A small helical protein that has to grip this surface faces a crowd of charges. Much of the site is acidic, with glutamates and aspartates lining its helices. A few lysines and an arginine sit among them, and there are only small patches of aromatic and histidine surface where a nonpolar side chain might settle. A binder must answer each charge with its opposite and still find something to pack against.

The target is phosphoribosyl-ATP pyrophosphatase, an enzyme of histidine biosynthesis, from Pseudomonadota. Structures and outcomes alike are computed here, and no experiment stands behind them.

Target sequence: MKPPSGQDIFAVLDRALAERSQADAAKSYTASLYAGGTEKICAKISEEADEVVEAAAENDDNHVVHEIADLWFHCMVLLQSRGLNAQAVQDELARRFGVSGHDEKAARHGGGESRHD

Starting design, a 92-residue minibinder: SEEAKRARRASIALARELMRALDEIIRSGVPEQLRRIAKRLHRKLRRIAEDLEELSDGAEMDGKAWLRFNVAFQREAVEKALREYEEWKRRQ

Modelled complex:
Amino acid sequence: MKPPSGQDIFAVLDRALAERSQADAAKSYTASLYAGGTEKICAKISEEADEVVEAAAENDDNHVVHEIADLWFHCMVLLQSRGLNAQAVQDELARRFGVSGHDEKAARHGGGESRHD
Amino acid sequence: SEEAKRARRASIALARELMRALDEIIRSGVPEQLRRIAKRLHRKLRRIAEDLEELSDGAEMDGKAWLRFNVAFQREAVEKALREYEEWKRRQ
């Protein structure tokens, strides 16, 4: 199955990572991350975050994108190891920035949306 | 599988070869920006090689595709750094 273009790549990756959570750790890098647990996954996240910062100081935008993709990949492994997925993060960002269609009606016409947060 | 063993070893060998090329740049008197880029690429390749070495020999590549892609990407960046190094040498 081809991945959908653009914005659905996270859904494709979520499915692939979920499938790897059941794989033999000796047989795949992703499975070895799950087997190493939170400490191994978080160590990779820290390493990739450092690489992003260093890449940002370079004059090569493709390298910044590459290192951010590495960081996001390992963050997605962490999410899956906790029974979550990238959709949970996308939903959180959508709630913060009002891009959900469900929030549009509550916010228009100066309506009395009551926010208690 | 024997193919997976060869792929893992080839990726490790390629990472090591690229690191040796970067060592030449790092030891040269190149501008600091190029030296910093070479040091970062060297560190990234070292970490990838270490990750590959930790996998079982013969590990199959649903997750190794990630590591192979990463080595291939770094090779392109190393080739660019080497071109910049050769241009710098011509000006010396």
């Amino acid at each position: 199955m081809k991945p959908p273009s653009g914005q659905d790549i996270f859904a494709v990756l979520d499915r692939a990572l979920a499938e790897r959570s059941q794989a033999d750790a000796a047989k795949s890098y992703t499975a070895s991350l799950y087997a190493g647990g939170t400490e191994k996954i978080c160590a990779k996240i820290s390493e990739e975050a450092d690489e992003v910062v260093e890449a940002a100081a370079e004059n090569d935008d493709n390298h910044v994108v590459h290192e951010i993709a590495d960081l996001w990949f390992h963050c997605m492994v962490l999410l899956q190891s906790r029974g979550l997925n990238a959709q949970a993060v996308q939903d959180e960002l959508a709630r913060r920035f009002g891009v959900s269609g469900h929030d549009e009606k509550a916010a228009r016409h100066g309506g009395g949306e009551s926010r208690h947060d | 599988s024997e193919e997976a063993k060869r792929a893992r070893r080839a990726s490790i060998a390629l990472a090591r070869e690229l690191m040796r090329a970067l060592d030449e740049i790092i030891r040269s008197g190149v501008p600091e920006q190029l030296r910093r880029i070479a040091k970062r690429l060297h560190r990234k390749l070292r970490r990838i090689a270490e990750d590959l070495e930790e996998l079982s020999d013969g590990a199959e590549m649903d997750g190794k595709a990630w590591l192979r892609f990463n080595v291939a990407f770094q090779r392109e960046a190393v080739e660019k750094a080497l071109r910049e190094y050769e241009e710098w040498k011509r000006r010396q």

The binder meets the target with its second and third helices and the loop between them. On the second helix, Arg40, Arg43, Lys44 and Arg47 face target acids from Glu47 to Asp70, while Asp51 and Glu54 pair with target Lys44 and Lys40. The loop, residues 56 to 60, runs past target Ala26 and Lys27. On the third helix, Trp66 and Leu67 lie against target Tyr29, and Phe69, Asn70 and Phe73 reach target His66. Every mutation below is in the binder, and each variant is compared with the running best, at first the starting design.

As long as phenylalanine 73 to tyrosine is included, the binder is expected to underperform the running best, so the mutation is dropped. Phe73 sits on the third helix and packs against target His63 and His66. The model does not settle on a reliable pose for the variant, so Tyr73 has no contacts to read. The ring is kept and only a hydroxyl is added; perhaps that polar group is poorly accommodated.

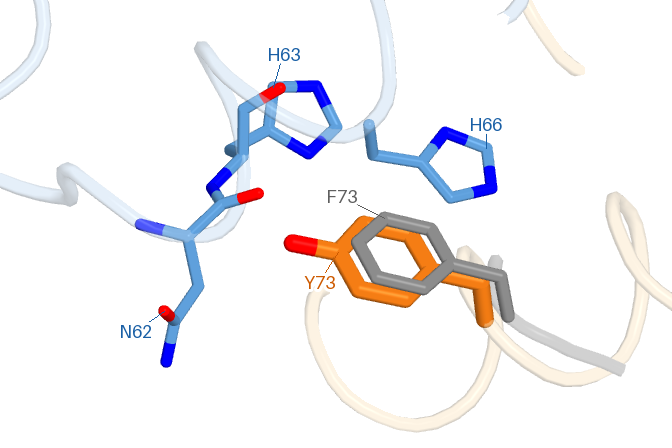
Phenylalanine 73 (gray) to tyrosine (orange), with target residues Asn62, His63 and His66 in blue. Only one of the repeated predictions is pictured each time, with dashes for its possible hydrogen bonds; the description keeps to bonds found in a majority of the models.

The arginine 40 to glutamine variant is predicted to lose affinity, and the running best stays as it is. Arg40, on the second helix, forms salt bridges with target Glu58 and Glu67, packs against Glu54, Glu58 and His63, and hydrogen-bonds to His63. Glutamine is polar but uncharged, so it cannot replace the salt bridges, which probably accounts for the loss. Its own placement is too uncertain to describe.

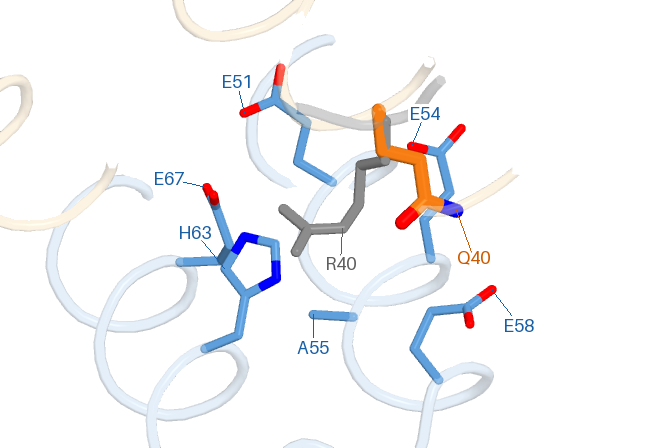
Arginine 40 to glutamine, beside target residues Glu51, Glu54, Ala55, Glu58, His63 and Glu67.

The outcome of arginine 40 to histidine with methionine 61 to glutamine, for engagement of the target, is a predicted loss, and neither mutation is kept. Arg40 gives up the same acidic partners as before; Met61, at the start of the third helix, has no steady target contact to lose. Histidine is smaller than arginine and carries its positive charge less dependably, a likely handicap among glutamates. Still, the two changes are not separated, and the modelled pose is unreliable.

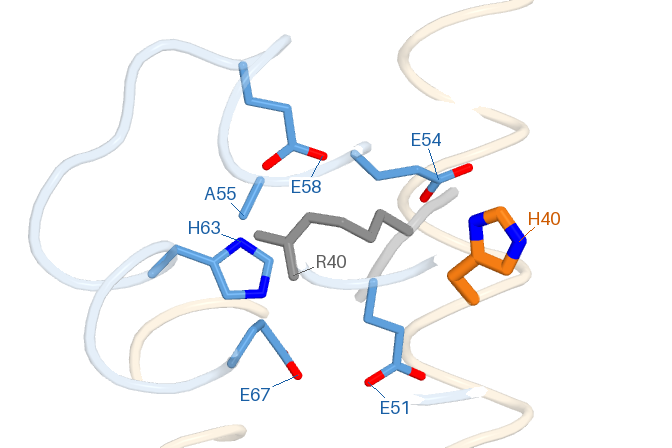
Arginine 40 to histidine, beside target residues Glu51, Glu54, Ala55, Glu58, His63 and Glu67.

As long as arginine 43 to lysine, alanine 59 to serine and leucine 67 to isoleucine are included together, the binder is predicted to underperform the running best, which is retained. Arg43 bridges target Glu51 and Glu54, Ala59 in the loop packs against Lys27, and Leu67 packs against Tyr29. All three replacements are conservative, and without a dependable pose nothing shows which of them does the harm.

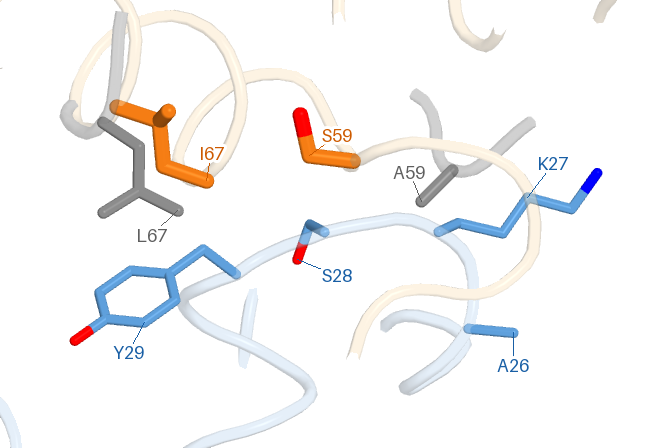
Alanine 59 to serine and leucine 67 to isoleucine, laid onto the earlier design's pose near target residues Ala26, Lys27, Ser28 and Tyr29.

The variant with lysine 64 to methionine, tryptophan 66 to tyrosine and phenylalanine 69 to isoleucine is predicted to gain affinity by a large margin, and all three mutations are carried forward in a new running best. Trp66 packs against target Tyr29, Ala69, Asp70 and Phe73 and hydrogen-bonds to Asp70. Tyr66 keeps Tyr29, Phe73 and the hydrogen bond, and adds His74. Phe69 loses its packing on His66, while residue 64 has no steady contact before or after. Elsewhere, the backbone of Gly63 now hydrogen-bonds with Tyr29 and Lys80 pairs with Asp60, though Asp62 loses contacts with Arg20 and Ser28. Tyrosine is aromatic and can hydrogen-bond, which suits this mixed patch, but the gain belongs to the trio.

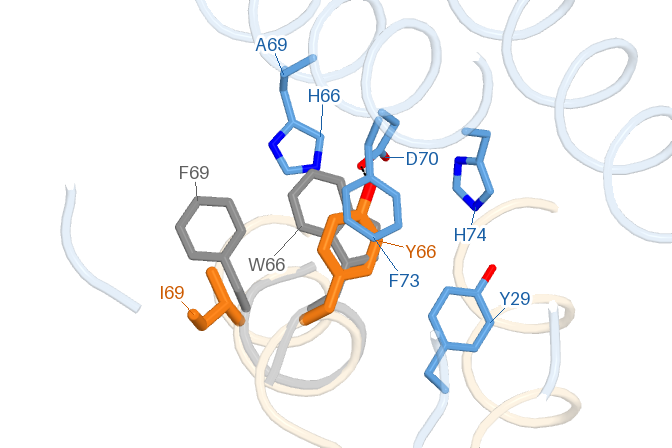
Tryptophan 66 to tyrosine and phenylalanine 69 to isoleucine, beside target residues Tyr29, His66, Ala69, Asp70, Phe73 and His74.

The outcome of arginine 47 to asparagine, alanine 59 to tyrosine and asparagine 70 to glycine, for engagement of the target, is a large predicted loss, and all three are discarded. Arg47 packs on target Glu47 and bridges Glu47 and Glu51; Ala59 touches Lys27; Asn70 hydrogen-bonds to His66 and Asp70. Asparagine 47 has no charge to offer the glutamates, and glycine 70 has no side chain at all. Either may contribute, as may the bulky Tyr59, but the variant has no trustworthy pose to apportion the blame.

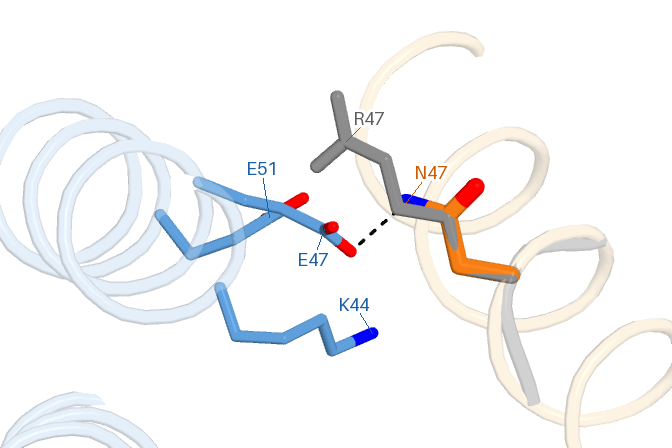
Arginine 47 to asparagine, beside target residues Lys44, Glu47 and Glu51.

As long as arginine 40 to serine and tyrosine 66 to alanine are included, the binder is expected to fall far short of the running best, which is unchanged. In that design Arg40 bridges target Glu51, Glu58 and Glu67, and Tyr66 covers Tyr29, Phe73 and His74 while hydrogen-bonding to Asp70. Serine removes the charge and alanine removes the ring, so losing both anchors plausibly explains the size of the drop. Their separate shares are unknown, and the new pose is not reliable.

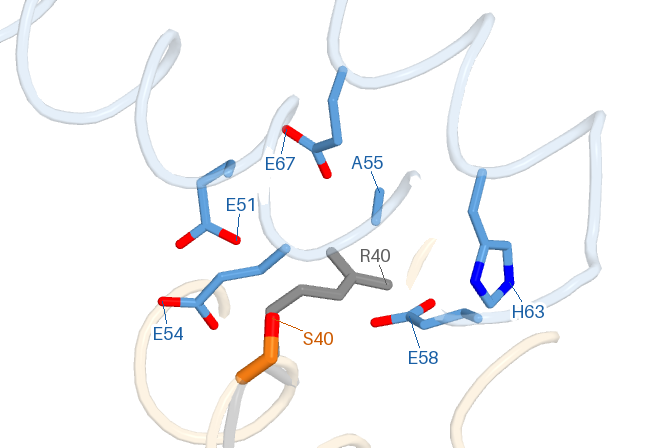
Arginine 40 to serine, laid onto the earlier design's pose near target residues Glu51, Glu54, Ala55, Glu58, His63 and Glu67.

The variant with serine 56 to lysine and leucine 67 to tyrosine is predicted to lose affinity heavily, and the running best stands. Ser56, in the loop, hydrogen-bonds with the backbone of target Ala26 through both its own backbone and its side chain. Leu67 packs against Tyr29. Lysine brings bulk and a positive charge close to target Lys27, which may be unfavorable, and tyrosine is larger and more polar than leucine. The model gives no firm placement for either, so the pair must be judged together.

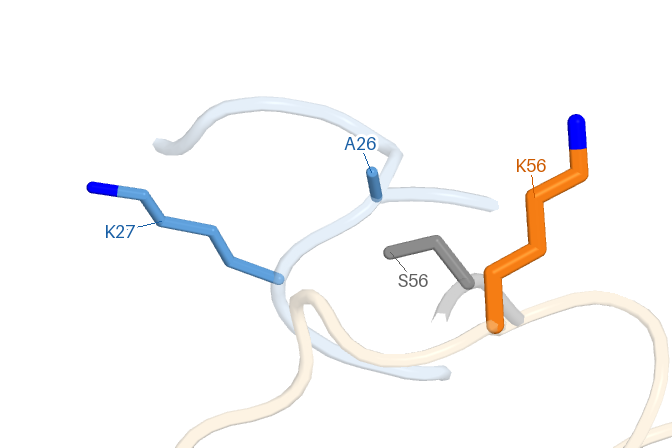
Serine 56 to lysine, beside target residues Ala26 and Lys27.

The outcome of glutamic acid 54 to glutamine, leucine 55 to serine and aspartic acid 62 to glutamine, for engagement of the target, is a large predicted loss, and none is kept. Glu54 loses its salt bridge with target Lys40, leaving Gln54 in only marginal contact. Ser55 no longer packs against Ser28, and Gln62 loses a slight contact with Arg20. The loop shifts its contacts too: Ser56 gives up its hydrogen bonds to Ala26, while the backbone of Ala59 gains one and Met64 reaches Ser28 and Tyr29. Neutralizing Glu54 opposite a lysine is a probable cost, though not an isolated one.

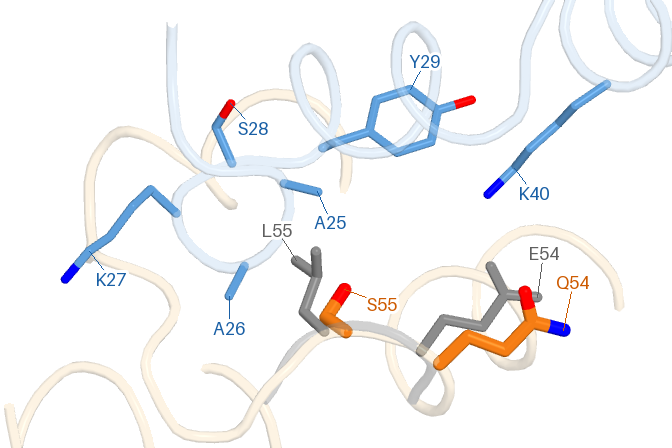
Glutamic acid 54 to glutamine and leucine 55 to serine, beside target residues Ala25, Ala26, Lys27, Ser28, Tyr29 and Lys40.

As long as lysine 44 to threonine is included, the binder is predicted to underperform the running best, and lysine is retained. The binder's Lys44, on the second helix, bridges target Glu48, Glu67 and Asp70 and packs against Glu51 and Glu67. Thr44 keeps just a hydrogen bond to Glu51, and Arg40 loses its salt bridge with that same glutamate. A short, neutral side chain cannot replace a positive charge among four acids, the likely reason for the loss.

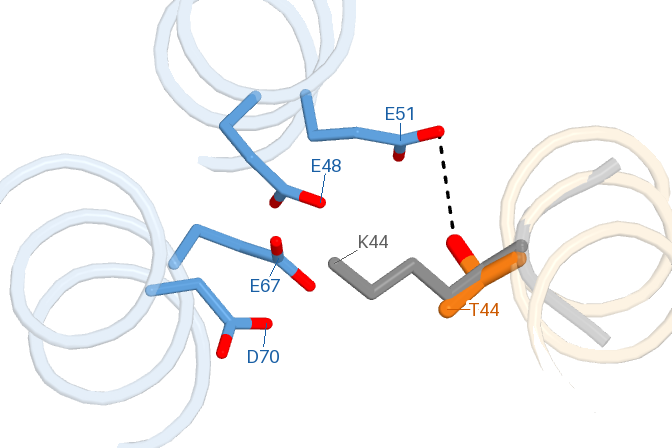
Lysine 44 to threonine, beside target residues Glu48, Glu51, Glu67 and Asp70.

The serine 56 to threonine variant is predicted to keep its affinity, with no clear difference from the running best, so serine stays. Thr56 preserves both hydrogen bonds to the backbone of target Ala26 and adds packing against that residue. Threonine retains serine's hydroxyl and adds a methyl group, consistent with so small an effect.

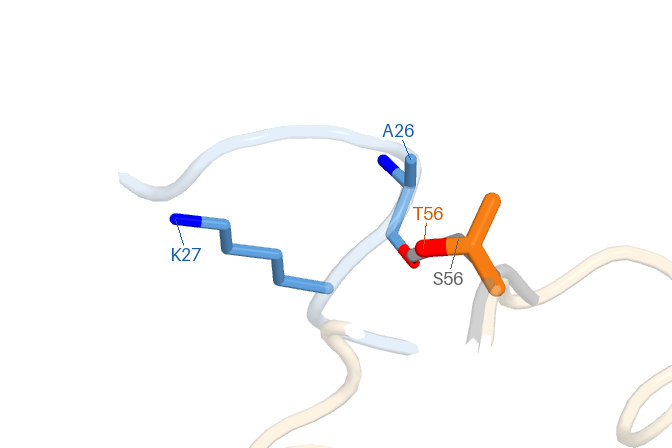
Serine 56 to threonine, beside target residues Ala26 and Lys27.

The outcome of leucine 67 to alanine for engagement of the target is a large predicted loss, and the mutation is rejected. Leu67 packs against target Tyr29 from the third helix; Ala67 has no steady contact there. Arg40 also loses its salt bridge with Glu51. Alanine's small side chain probably leaves too little nonpolar surface against the tyrosine, and here the change stands alone.

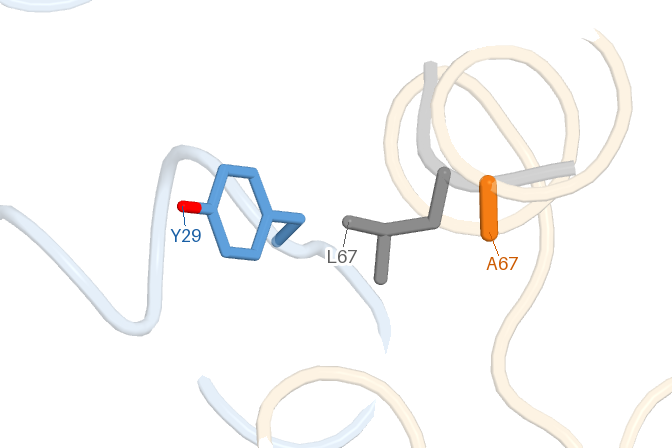
Leucine 67 to alanine, beside target residue Tyr29.

As long as glutamine 74 to isoleucine is included, the binder is expected to outbind the running best, and the mutation is carried forward. Gln74, on the third helix, hydrogen-bonds to target His66, whereas Ile74 has no steady target contact. Arg40 gains packing on Glu67 but loses its hydrogen bond to His63; Asn70 loses one to His66, and Phe73 its packing on His63. On balance contacts are lost, so they do not explain the gain.

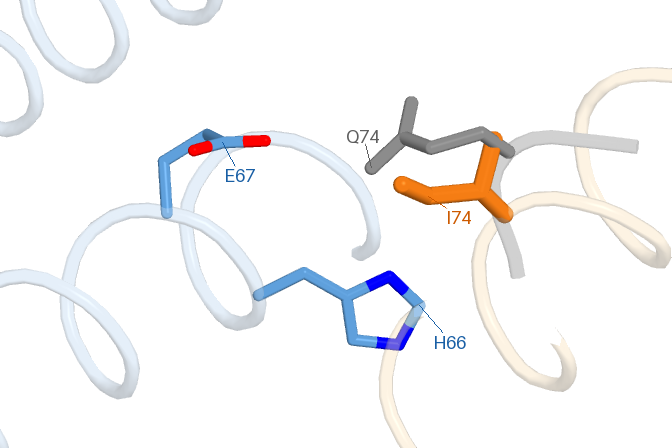
Glutamine 74 to isoleucine, beside target residues His66 and Glu67.

The variant with serine 56 to glycine and valine 71 to leucine is predicted to gain affinity, and both mutations enter the new running best. Ser56 loses its hydrogen bonds to target Ala26 and its packing there, leaving Gly56 without a steady contact. Residue 71, on the third helix, has none before or after. Nearby, the backbones of Ala59 and Glu60 now hydrogen-bond with Ala26 and Lys27, and Leu55 packs against Tyr29, while Ala59 gives up its packing on Lys27. The new loop contacts may compensate for the old, but the two mutations cannot be credited separately.

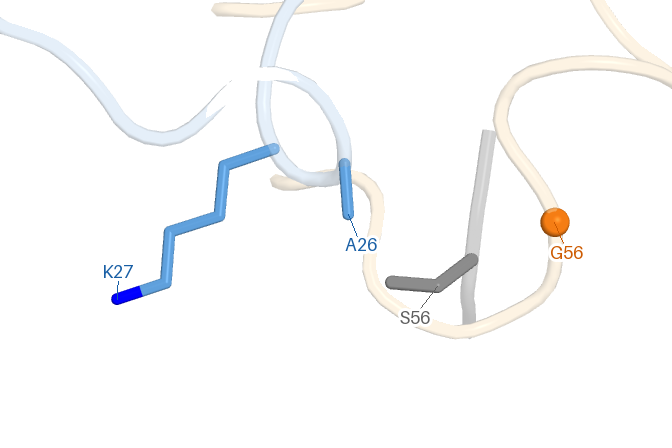
Serine 56 to glycine, beside target residues Ala26 and Lys27.

The outcome of arginine 40 to methionine with leucine 67 to tyrosine, for engagement of the target, is a large predicted loss, and the running best is kept. Arg40 now packs along target Glu51, Glu54, Ala55, Glu58 and Glu67 and bridges three of those glutamates. Methionine has length but no charge, a probable weakness here. Tyr67 also replaces the leucine against Tyr29, so the loss is shared, and the model cannot place either new side chain with confidence.

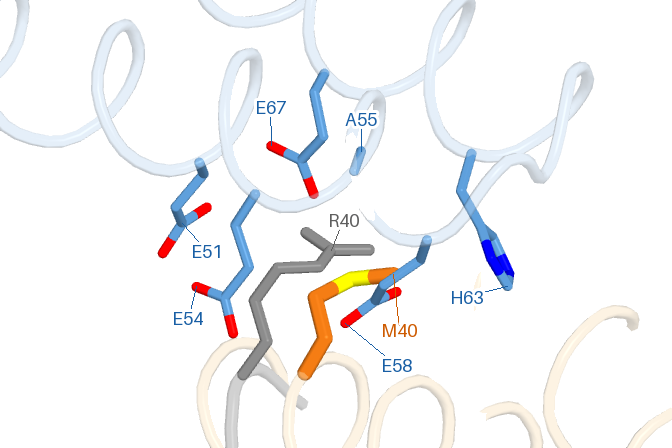
Arginine 40 to methionine, beside target residues Glu51, Glu54, Ala55, Glu58, His63 and Glu67.

As long as arginine 40 to lysine and tyrosine 66 to tryptophan are included, the binder is predicted to underperform the running best by a wide margin, and both are dropped. Lys40 keeps a salt bridge with target Glu58, packing on Glu54 and a hydrogen bond to His63, but loses its bridges to Glu51 and Glu67. Trp66 still packs against Tyr29 and Phe73, and now Asp70, yet loses the hydrogen bond to Asp70. Other second-helix contacts go as well: Gln33 with Asn59, Ile37 with Glu58, and Lys44's packing on Glu67. Positive charge alone seems not to be enough at position 40, although tryptophan 66 shares in the result.

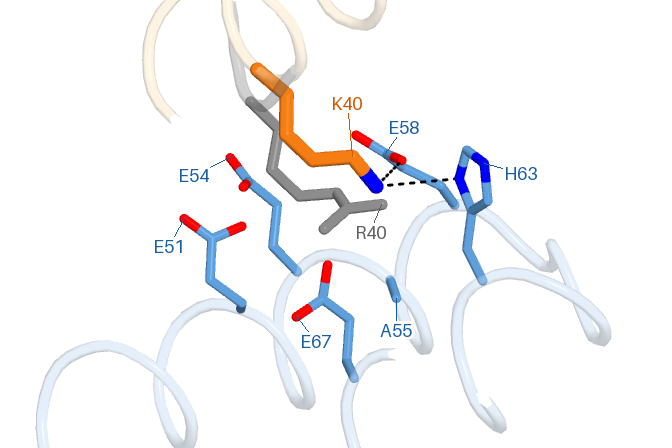
Arginine 40 to lysine, beside target residues Glu51, Glu54, Ala55, Glu58, His63 and Glu67.

The leucine 55 to tryptophan variant is predicted to lose affinity by a large margin, and leucine remains. Leu55, at the end of the second helix, packs against target Ser28 and Tyr29. Trp55 touches more, adding Ala26, Lys27 and a hydrogen bond to the backbone of Ala25, and Tyr66 gains His74. But Glu54 loses its salt bridge with Lys40. The larger side chain may disturb that neighbor; the added contacts evidently do not guarantee a better prediction.

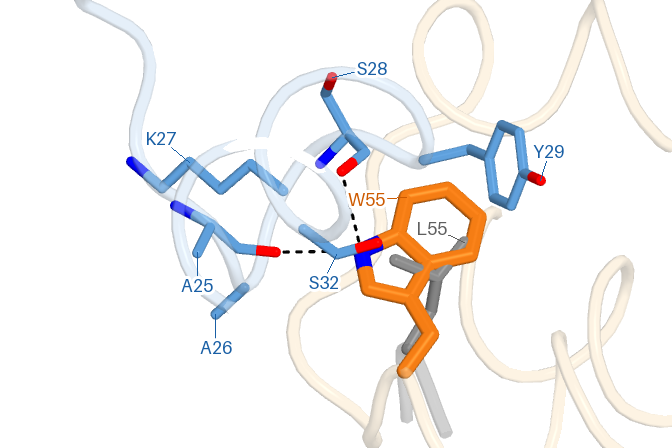
Leucine 55 to tryptophan, beside target residues Ala25, Ala26, Lys27, Ser28, Tyr29 and Ser32.

The outcome of arginine 47 to lysine for engagement of the target is no clear predicted change, and arginine is retained. Lys47 still packs on and bridges target Glu47 but loses the salt bridge with Glu51, and Gln33 loses its hydrogen bond to Asn59. Lysine preserves the positive charge, which probably keeps the cost small.

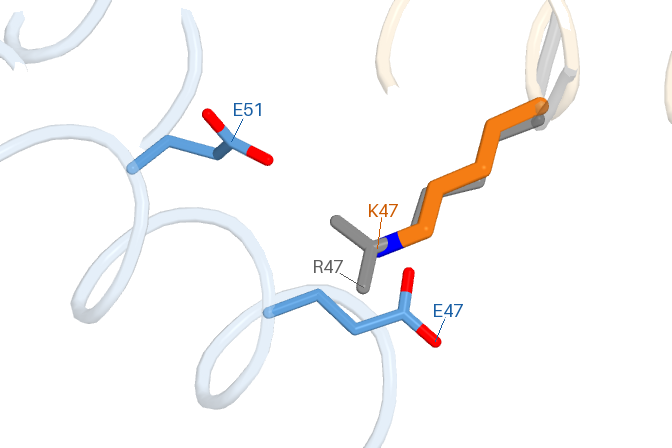
Arginine 47 to lysine, beside target residues Glu47 and Glu51.

The overall best is therefore the variant that brought in glycine 56 and leucine 71. It also carries methionine 64, tyrosine 66, isoleucine 69 and isoleucine 74, and it is predicted to bind far better than the starting design.

Final design: SEEAKRARRASIALARELMRALDEIIRSGVPEQLRRIAKRLHRKLRRIAEDLEELGDGAEMDGMAYLRINLAFIREAVEKALREYEEWKRRQ

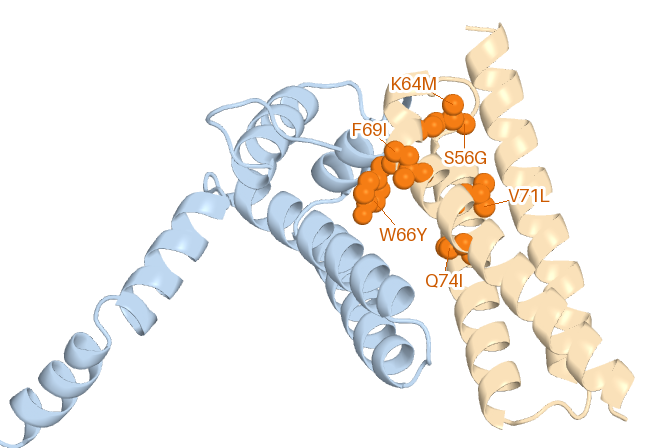
The whole final complex, with the target in pale blue, the binder in pale orange, and the side chains that differ from the start as orange spheres.

What this target wants, as far as the predictions show, is a positively charged second helix set against its acids. They favor arginine at position 40 most consistently: glutamine alone is worse, and histidine, serine, methionine and lysine all appear in losing combinations. Lysine 44 also needs its charge, since threonine loses. Position 47 tolerates arginine or lysine, while asparagine is doubtful, having failed only in company. Glutamic acid 54 suits target Lys40, though its replacement was never tested alone.

Around target Tyr29, the predictions favor leucine at positions 55 and 67. Alanine is too small at 67 and tryptophan costly at 55; isoleucine or tyrosine at 67, and serine at 55, occur only in losing groups. Tyrosine at 66 looks better than tryptophan or alanine, but always alongside other changes. Phenylalanine 73 is best left without a hydroxyl.

In the loop, position 56 accepts serine or threonine about equally, and glycine does well together with leucine 71; lysine there is suspect. Isoleucine at 74 is favored for reasons the contacts do not reveal. The things to avoid are neutral side chains opposite the target's acids, a trimmed nonpolar contact at Tyr29, and the assumption that more contacts mean a better binder.